Reading a nanobody interface one swap at a time

The target is a rhodanese domain-containing protein from Helicobacter, or possibly a single domain of it. Its binding site spans helices and loops, with hydrophobic side chains lying alongside polar and acidic ones.

Target sequence: MQYYGKNYKSLAKAVYKEDLKDILENEEWICVDIRMPEDFRRGHLRGARNITTQEELQEVLNQDKKILINCYLGHSASLLGTDLVEAGYLNIYYLDEAVANCL

The binder is a nanobody of 121 residues, starting from: QVQLVETGGGLVQPGGSLRLSCTASGFPMEMFWMNWVRQAPGKGLEWLSGISAFDVFTYYADSVKGRFTISRDNAKNTLYLQMNSLQPDDTAVYFCARQSQRSEDDGFDYWGQGTQVTVSS

This is the structural model for those sequences.
């Protein structure tokens, strides 16, 4: 069993602030933000989509792209990342940093 | 204001079944990992089951696997625990708990009051 992450462990692959320049607004990636909409509106990663329902998440998963998940601190994203890998999804990544530090 | 309310507890005979409900208000339950935890008389807290944010996957402690089923109706903002093949050592107060998203620890930030389940002949 191989887990990734320095701060929060996950079966999904960890991403850090220094990696974001190659990911954000890159057409091979979809960046999803699983925070509450109020906090998303106050600031979010460039080009990220706020996902609030299972249907919205499924729409993103159906696109054959790399998916970066961010939350507030990395914890919820690490958990969802593991869940998605266990459900059989590939190319799942999570931001293992507080999103506030990356804005 | 965030609130969790458990219902459905009661007295049941060994081998029986109960379904617990946990209704959430003040937040959209679908966006959160949700958990069932119990506390037997004189014992510590025991995590039983969890359902991931967006209903991606479900998890169970070995002690209840195969007997208990977690589920969620997101339109009703309600979490369920179906408990089958109940035995006297399942007697406990059962809580639903929300996984923290803003804390640096990985604990639960909101809990219901709990509902008593008593398994006795």
């Amino acid at each position: 069993m191989q887990y990734y992450g320095k701060n929060y462990k996950s079966l999904a692959k960890a991403v850090y602030k220094e990696d974001l320049k190659d990911i954000l607004e890159n057409e091979e990636w979809i960046c999803v933000d699983i925070r509450m909409p109020e906090d998303f509106r106050r600031g979010h990663l460039r080009g990220a989509r706020n996902i609030t329902t299972q249907e919205e998440l499924q729409e993103v998963l159906n696109q054959d792209k790399k998916i970066l998940i961010n939350c507030y601190l990395g914890h919820s994203a690490s958990l969802l990342g593991t869940d998605l890998v266990e459900a059989g999804y590939l190319n799942i990544y999570y931001l293992d940093e507080a999103v506030a530090n990356c804005l | 204001q965030v609130q969790l309310v458990e219902t459905g507890g009661g007295l049941v005979q060994p081998g029986g079944s109960l379904r617990l409900s946990c209704t959430a208000s003040g937040f959209p339950m679908e966006m959160f990992w949700m958990n069932w935890v119990r506390q037997a008389p004189g014992k510590g807290l025991e995590w039983l089951s969890g359902i991931s944010a967006f209903d991606v996957f479900t998890y169970y402690a070995d002690s209840v696997k195969g007997r208990f089923t977690i589920s969620r109706d997101n339109a009703k903002n309600t979490l369920y625990l179906q408990m089958n093949s109940l035995q006297p050592d399942d007697t406990a107060v059962y809580f639903c708990a929300r996984q923290s998203q803003r804390s640096e620890d990985d604990g639960f930030d909101y809990w219901g009051q709990g509902t008593q389940v008593t398994v006795s002949s």

Residues are numbered sequentially along each chain, without an antibody numbering scheme. On the target, I34, M36, I51, L57, L79, L80 and L84 supply nonpolar surface, Y8, Y72 and H75 offer rings, and D39, D83 and E86 carry negative charge. The nanobody meets them with its three binding loops, CDR1, CDR2 and CDR3.

All structures and outcomes here come from computer prediction, and none has been measured. Each design is compared with the parent sequence, meaning the best one up to that point.

Does the F54H design hold onto the target as well as the starting sequence? Prediction: no, it holds on far less well. Binder F54, in CDR2, nestles among target I34, I51, T52, T53, Q54, L57 and L80. With histidine there, the nanobody cannot be placed reliably. A smaller, more polar ring probably suits this largely hydrophobic pocket poorly.

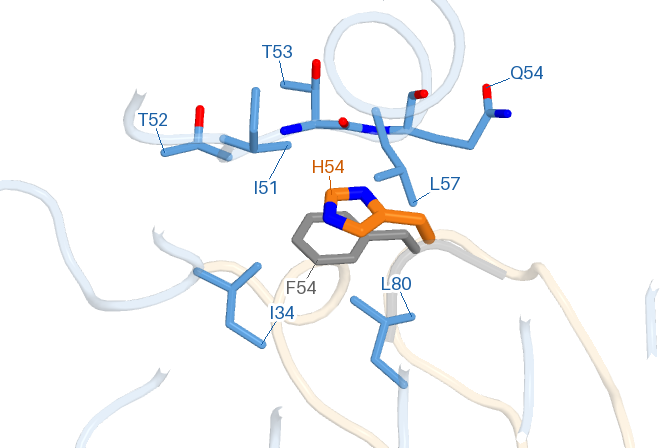
F54H laid onto the parent's pose among target I34, I51, T52, T53, Q54, L57 and L80, with the old side chain gray, the new one orange and target residues blue. These views use one predicted model apiece and draw its polar contacts as dashes; only those that persist from model to model count as bonds in the text.

Does F54S tend to improve or spoil binding? Prediction: it spoils it badly. Serine puts a small hydroxyl group where the phenyl ring fills the pocket, and no dependable bound arrangement emerges. Together with the histidine result, this suggests that the pocket needs nonpolar bulk. The binder keeps F54.

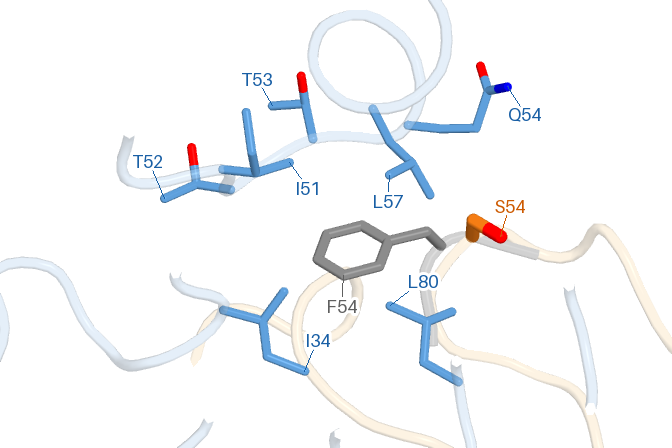
F54S laid onto the parent's pose, with target I34, I51, T52, T53, Q54, L57 and L80.

Would E30R disrupt binding? Prediction: yes, severely. In CDR1, E30 rests against target T53 and hydrogen bonds to the backbone of target Q54. Arginine is longer, reverses the charge and cannot accept a hydrogen bond as glutamate does. Any of these could matter, but the modelled complex is too uncertain to say which.

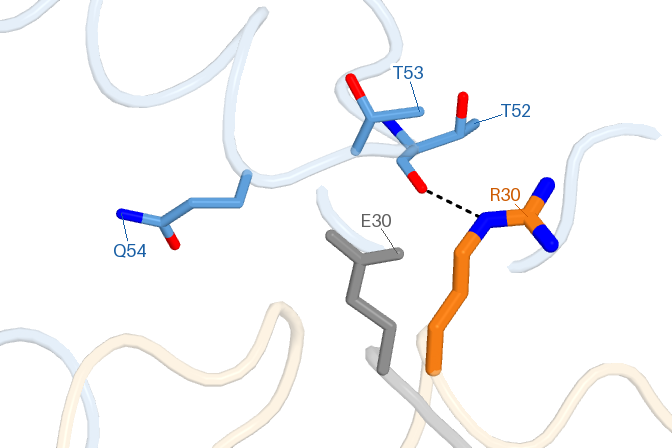
E30R beside target T52, T53 and Q54.

Is the E104S design a better binder than the parent sequence? Prediction: no, they are on par. This CDR3 residue hydrogen bonds to target Y8 through its own backbone, and serine makes the same bond. The acidic side chain therefore seems to add little. With no gain, the swap is not carried forward.

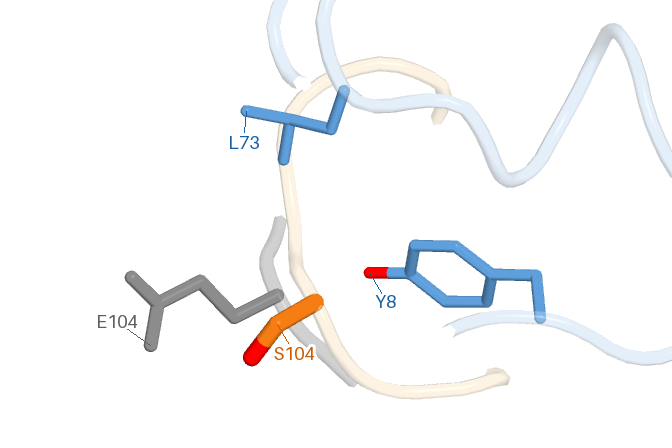
E104S with target Y8 and L73.

In which direction does P28E push binding? Prediction: steeply downward. P28 in CDR1 lies against target M36, whereas the glutamate design has no trustworthy placement on the target. One plausible reading is that a charged side chain, which prefers to stay in water, is costly next to that methionine.

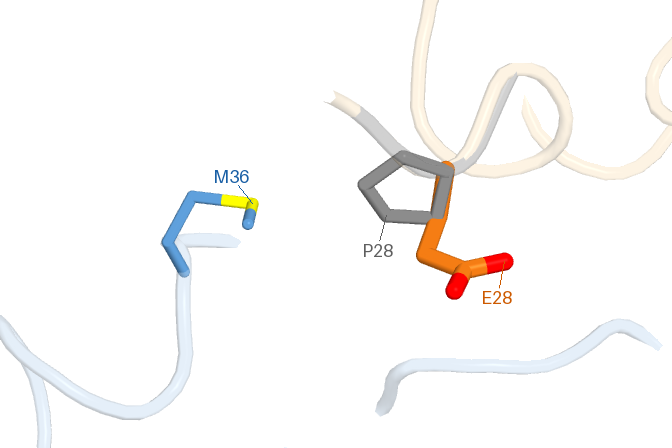
P28E laid onto the parent's pose near target M36.

Imagine a design that differs from the parent sequence only by V56H. How would its affinity compare? Prediction: it would be far lower. V56 in CDR2 fits against target D83 and L84, and with histidine the binding geometry becomes uncertain. A wider, polar ring may sit badly where compact valine meets the helix.

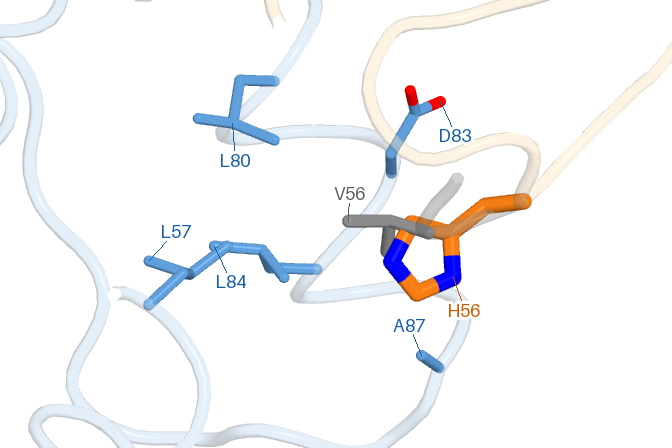
V56H among target L57, L80, D83, L84 and A87.

Does the nanobody hold on as well with S103Y? Prediction: no, its grip is weaker. S103 in CDR3 only grazes target Y8 and L73, and tyrosine merely brushes target H75 instead. The large ring finds no substantial packing, though contacts this faint do not really explain the loss.

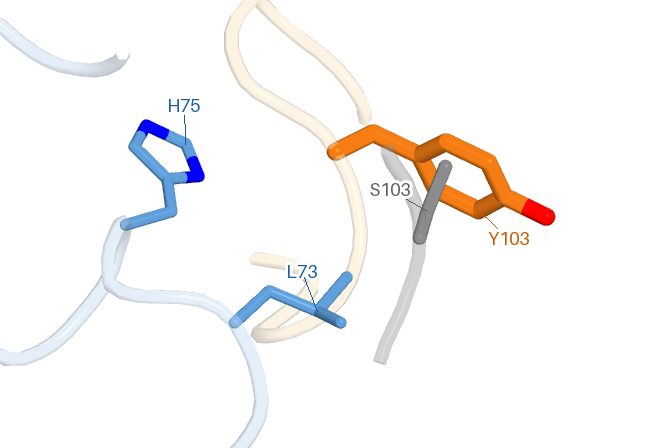
S103Y near target L73 and H75.

Is S52H likely to improve binding or spoil it? Prediction: it spoils it, by a wide margin. S52 in CDR2 sits against target D83. The histidine design yields no reliable complex, so its contacts cannot be read. Perhaps a rigid ring so close to the backbone is hard to accommodate here. The starting sequence is still the parent.

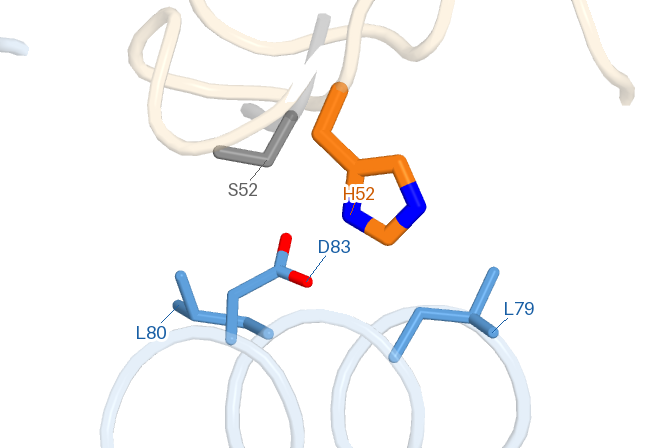
S52H with target L79, L80 and D83.

Would W33I disrupt binding? Prediction: no, it enhances it. Tryptophan and isoleucine at this CDR1 position both press against target L79, and the smaller, branched side chain may simply fit the leucine more comfortably. Elsewhere, binder Y59 loses its hydrogen bond to target E86, so the contacts alone do not account for the gain. W33I joins the parent sequence.

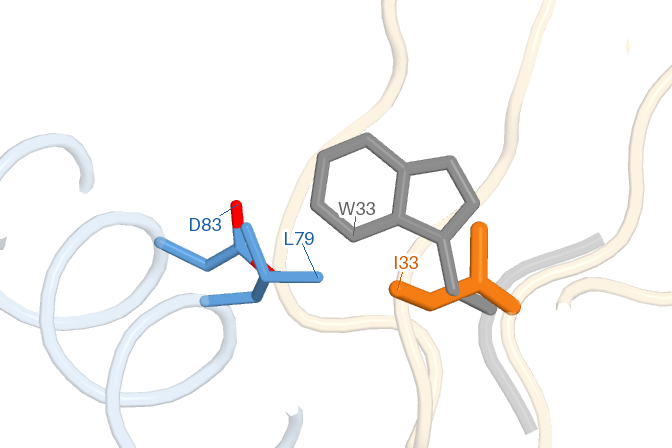
W33I beside target L79 and D83.

Does F57A make a better binder than this new parent sequence? Prediction: yes, a far better one. In the parent, F57 in CDR2 lies across target D83 and E86. Alanine keeps only the D83 contact, and binder S52 also stops packing against that aspartate.

A bulky hydrophobic ring may be a poor neighbour for acidic groups that favor water, and trimming it could let the loop settle. Here a design improves while giving up contacts. F57A is carried forward with W33I.

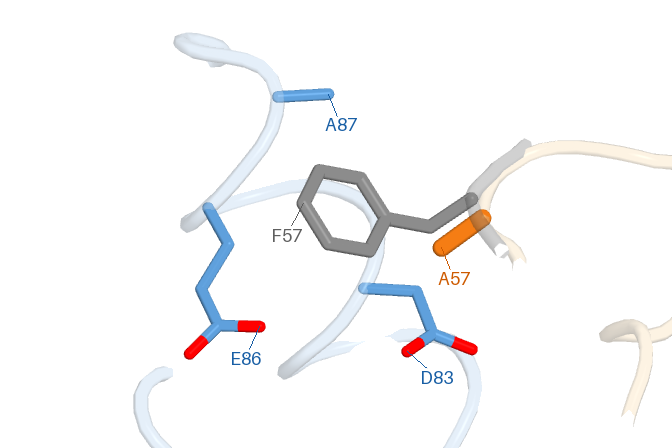
F57A with target D83, E86 and A87.

Which way does D106G move binding? Prediction: upward. D106 in CDR3 leans on target H75, while glycine hydrogen bonds to that histidine through its backbone. Glycine can adopt backbone angles that other residues find difficult, which may help bring the bond into position. The parent sequence is now W33I+F57A+D106G.

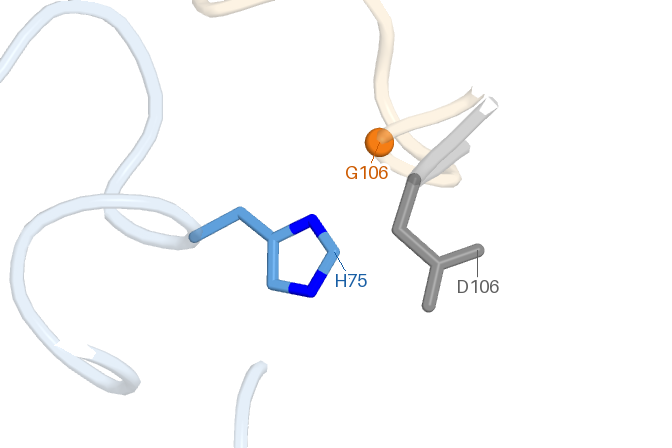
D106G next to target H75.

Suppose the only change to this parent is S52R. How would affinity compare? Prediction: it would be roughly unchanged. Binder S52 now scarcely reaches target D83, whereas the flexible arginine packs against it and forms a salt bridge. Meanwhile, binder V56 loses its packing with target L84, and binder Y59 its packing with target D83. The gains and losses may cancel, and serine stays.

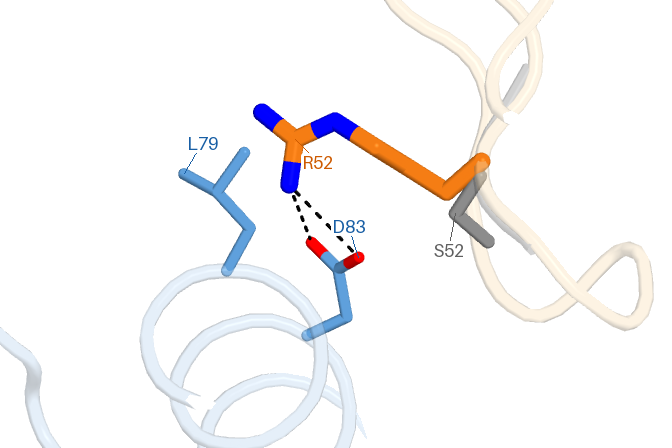
S52R beside target L79 and D83.

Does the P28S design hold the target as well as its parent? Prediction: yes, just as well. Proline's contact with target M36 disappears, and serine makes no lasting contact in its place. That packing thus looks dispensable, pointing to glutamate's charge or length as the trouble in P28E, although that swap has a different parent. The binder retains P28.

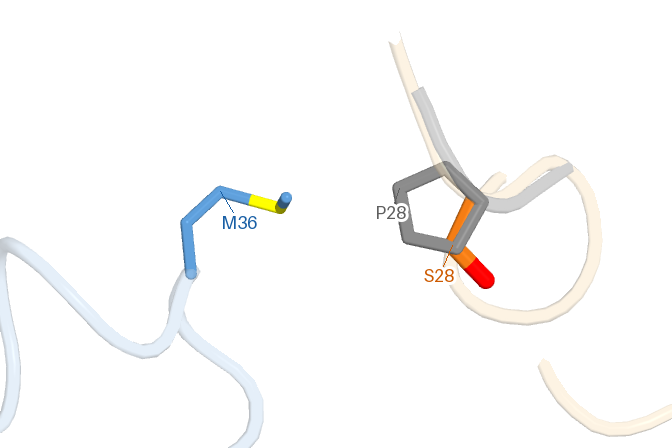
P28S near target M36.

On the current parent sequence, does E104S improve or spoil binding? Prediction: it seems to do neither. This time the residue's backbone hydrogen bond moves from target Y8 to target H75. Both parents give the same outcome, consistent with a position that works mainly through its main chain. E104 remains.

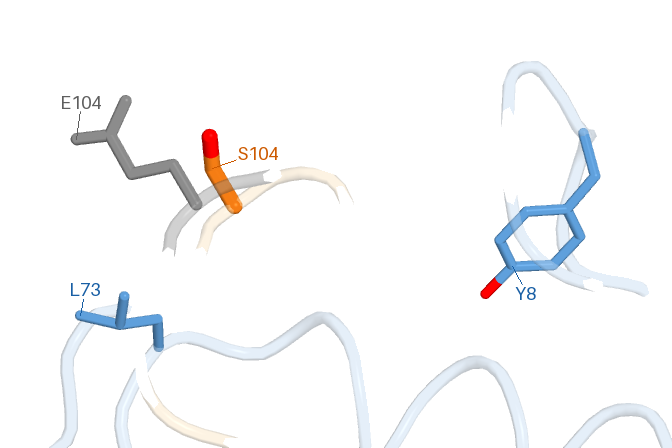
E104S on the current parent, with target Y8 and L73.

Would Y59H disrupt binding? Prediction: no, binding looks undisturbed. Y59 in CDR2 both packs against target D83 and hydrogen bonds to it. Histidine keeps the bond, gives up that packing, and adds hydrogen bonds and packing with target Y3 and Y4. These new partners bring no apparent net benefit, so tyrosine is kept.

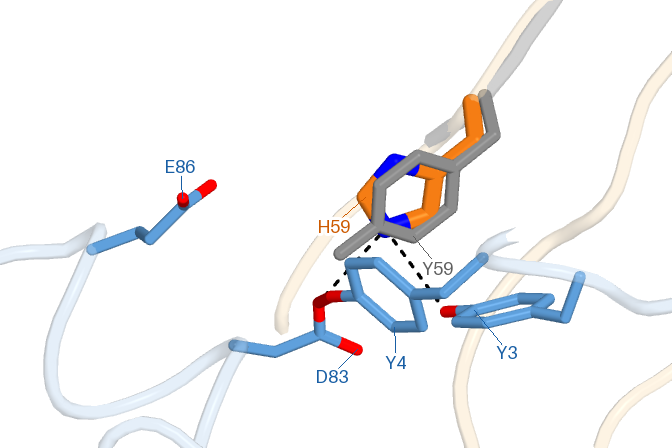
Y59H among target Y3, Y4, D83 and E86.

Does the S100D design bind better than the parent sequence? Prediction: no, the two are about level. S100 in CDR3 has only a glancing contact with target S76, and aspartate finds no consistent partner. The added charge is probably tolerated because the position hardly engages the target. The parent is unchanged.

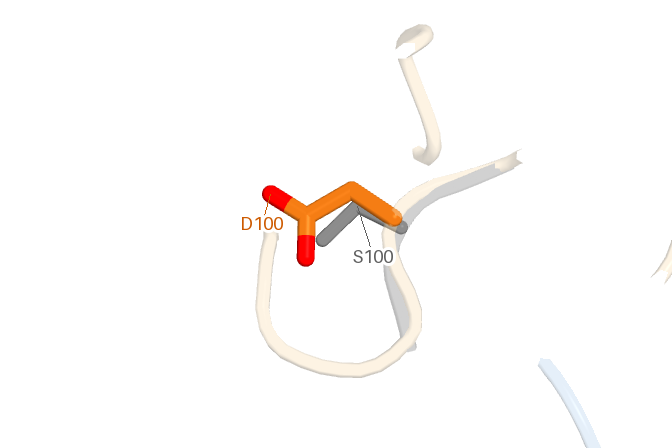
S100D, with no target residue close enough to be drawn.

In which direction does E30Y shift binding? Prediction: downward. Tyrosine preserves the contact with target T53 and both packs against and hydrogen bonds to target Q54, in place of glutamate's bond to that residue's backbone. However, binder F54 loses touch with target Q54, and binder R102 loses its hydrogen bond to target Y72. The ring may nudge the wider interface out of position. As with E30R, glutamate appears to be the better fit.

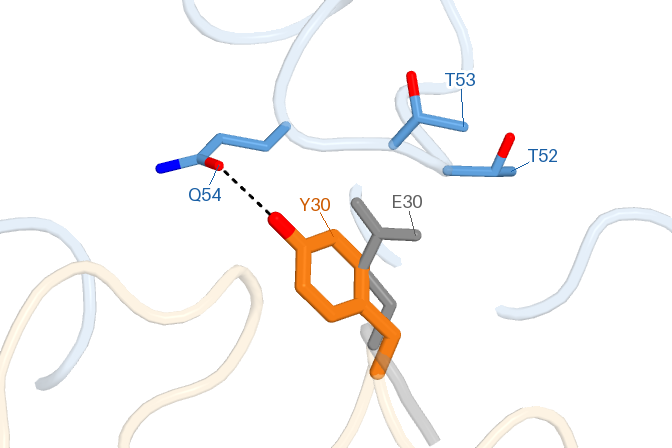
E30Y beside target T52, T53 and Q54.

Picture the parent sequence with R102P alone. How would its affinity compare? Prediction: it would be much lower. R102 in CDR3 forms a salt bridge with target D39, and both lies against and hydrogen bonds to target Y72. Proline does none of this and only skims target L73, while binder Y59 also loses its packing with target D83. Losing arginine's interactions is the likely cause, though proline may distort the loop as well.

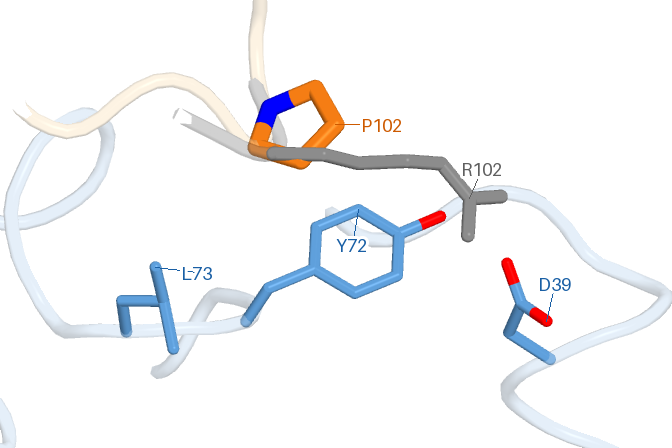
R102P with target D39, Y72 and L73.

The best design overall is W33I+F57A+D106G. It has a confidently modelled interface and is predicted to bind far better than the starting sequence.

Its sequence is: QVQLVETGGGLVQPGGSLRLSCTASGFPMEMFIMNWVRQAPGKGLEWLSGISAFDVATYYADSVKGRFTISRDNAKNTLYLQMNSLQPDDTAVYFCARQSQRSEDGGFDYWGQGTQVTVSS

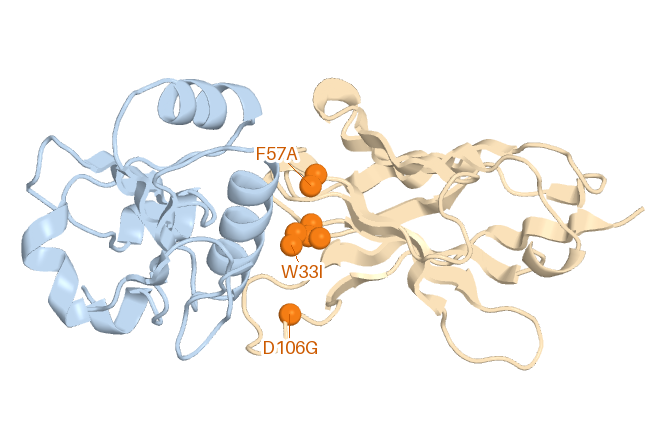
The whole final complex, with the target pale blue, the binder pale orange and the side chains that differ from the start shown as orange spheres.

So what does this target want from a binder? The predictions favor an anchor in each loop. In CDR1, glutamate at 30 bonds to the backbone of target Q54. In CDR2, phenylalanine at 54 fills the pocket lined by target I34, I51, L57 and L80, with compact valine at 56 resting nearby on target L84. In CDR3, arginine at 102 engages target D39 and Y72. Binder M31 and F32 also meet target M36, and binder Q101 meets target Y72, though no swap tests their importance.

Around those anchors, the predictions favor smaller residues at three binder positions: isoleucine at 33 against target L79, alanine at 57 beside the target's acidic helix face, and glycine at 106, whose backbone bonds to target H75. There is some freedom too, since serine at 28 or 104, arginine at 52, histidine at 59 and aspartate at 100 each leave expected binding about the same.

In the binder, the predictions argue against polar replacements for F54, histidine at 52 or 56, glutamate at 28, arginine or tyrosine at 30, proline at 102 and tyrosine at 103. They favor keeping the hydrophobic and charged anchors intact while trimming bulk at 33, 57 and 106.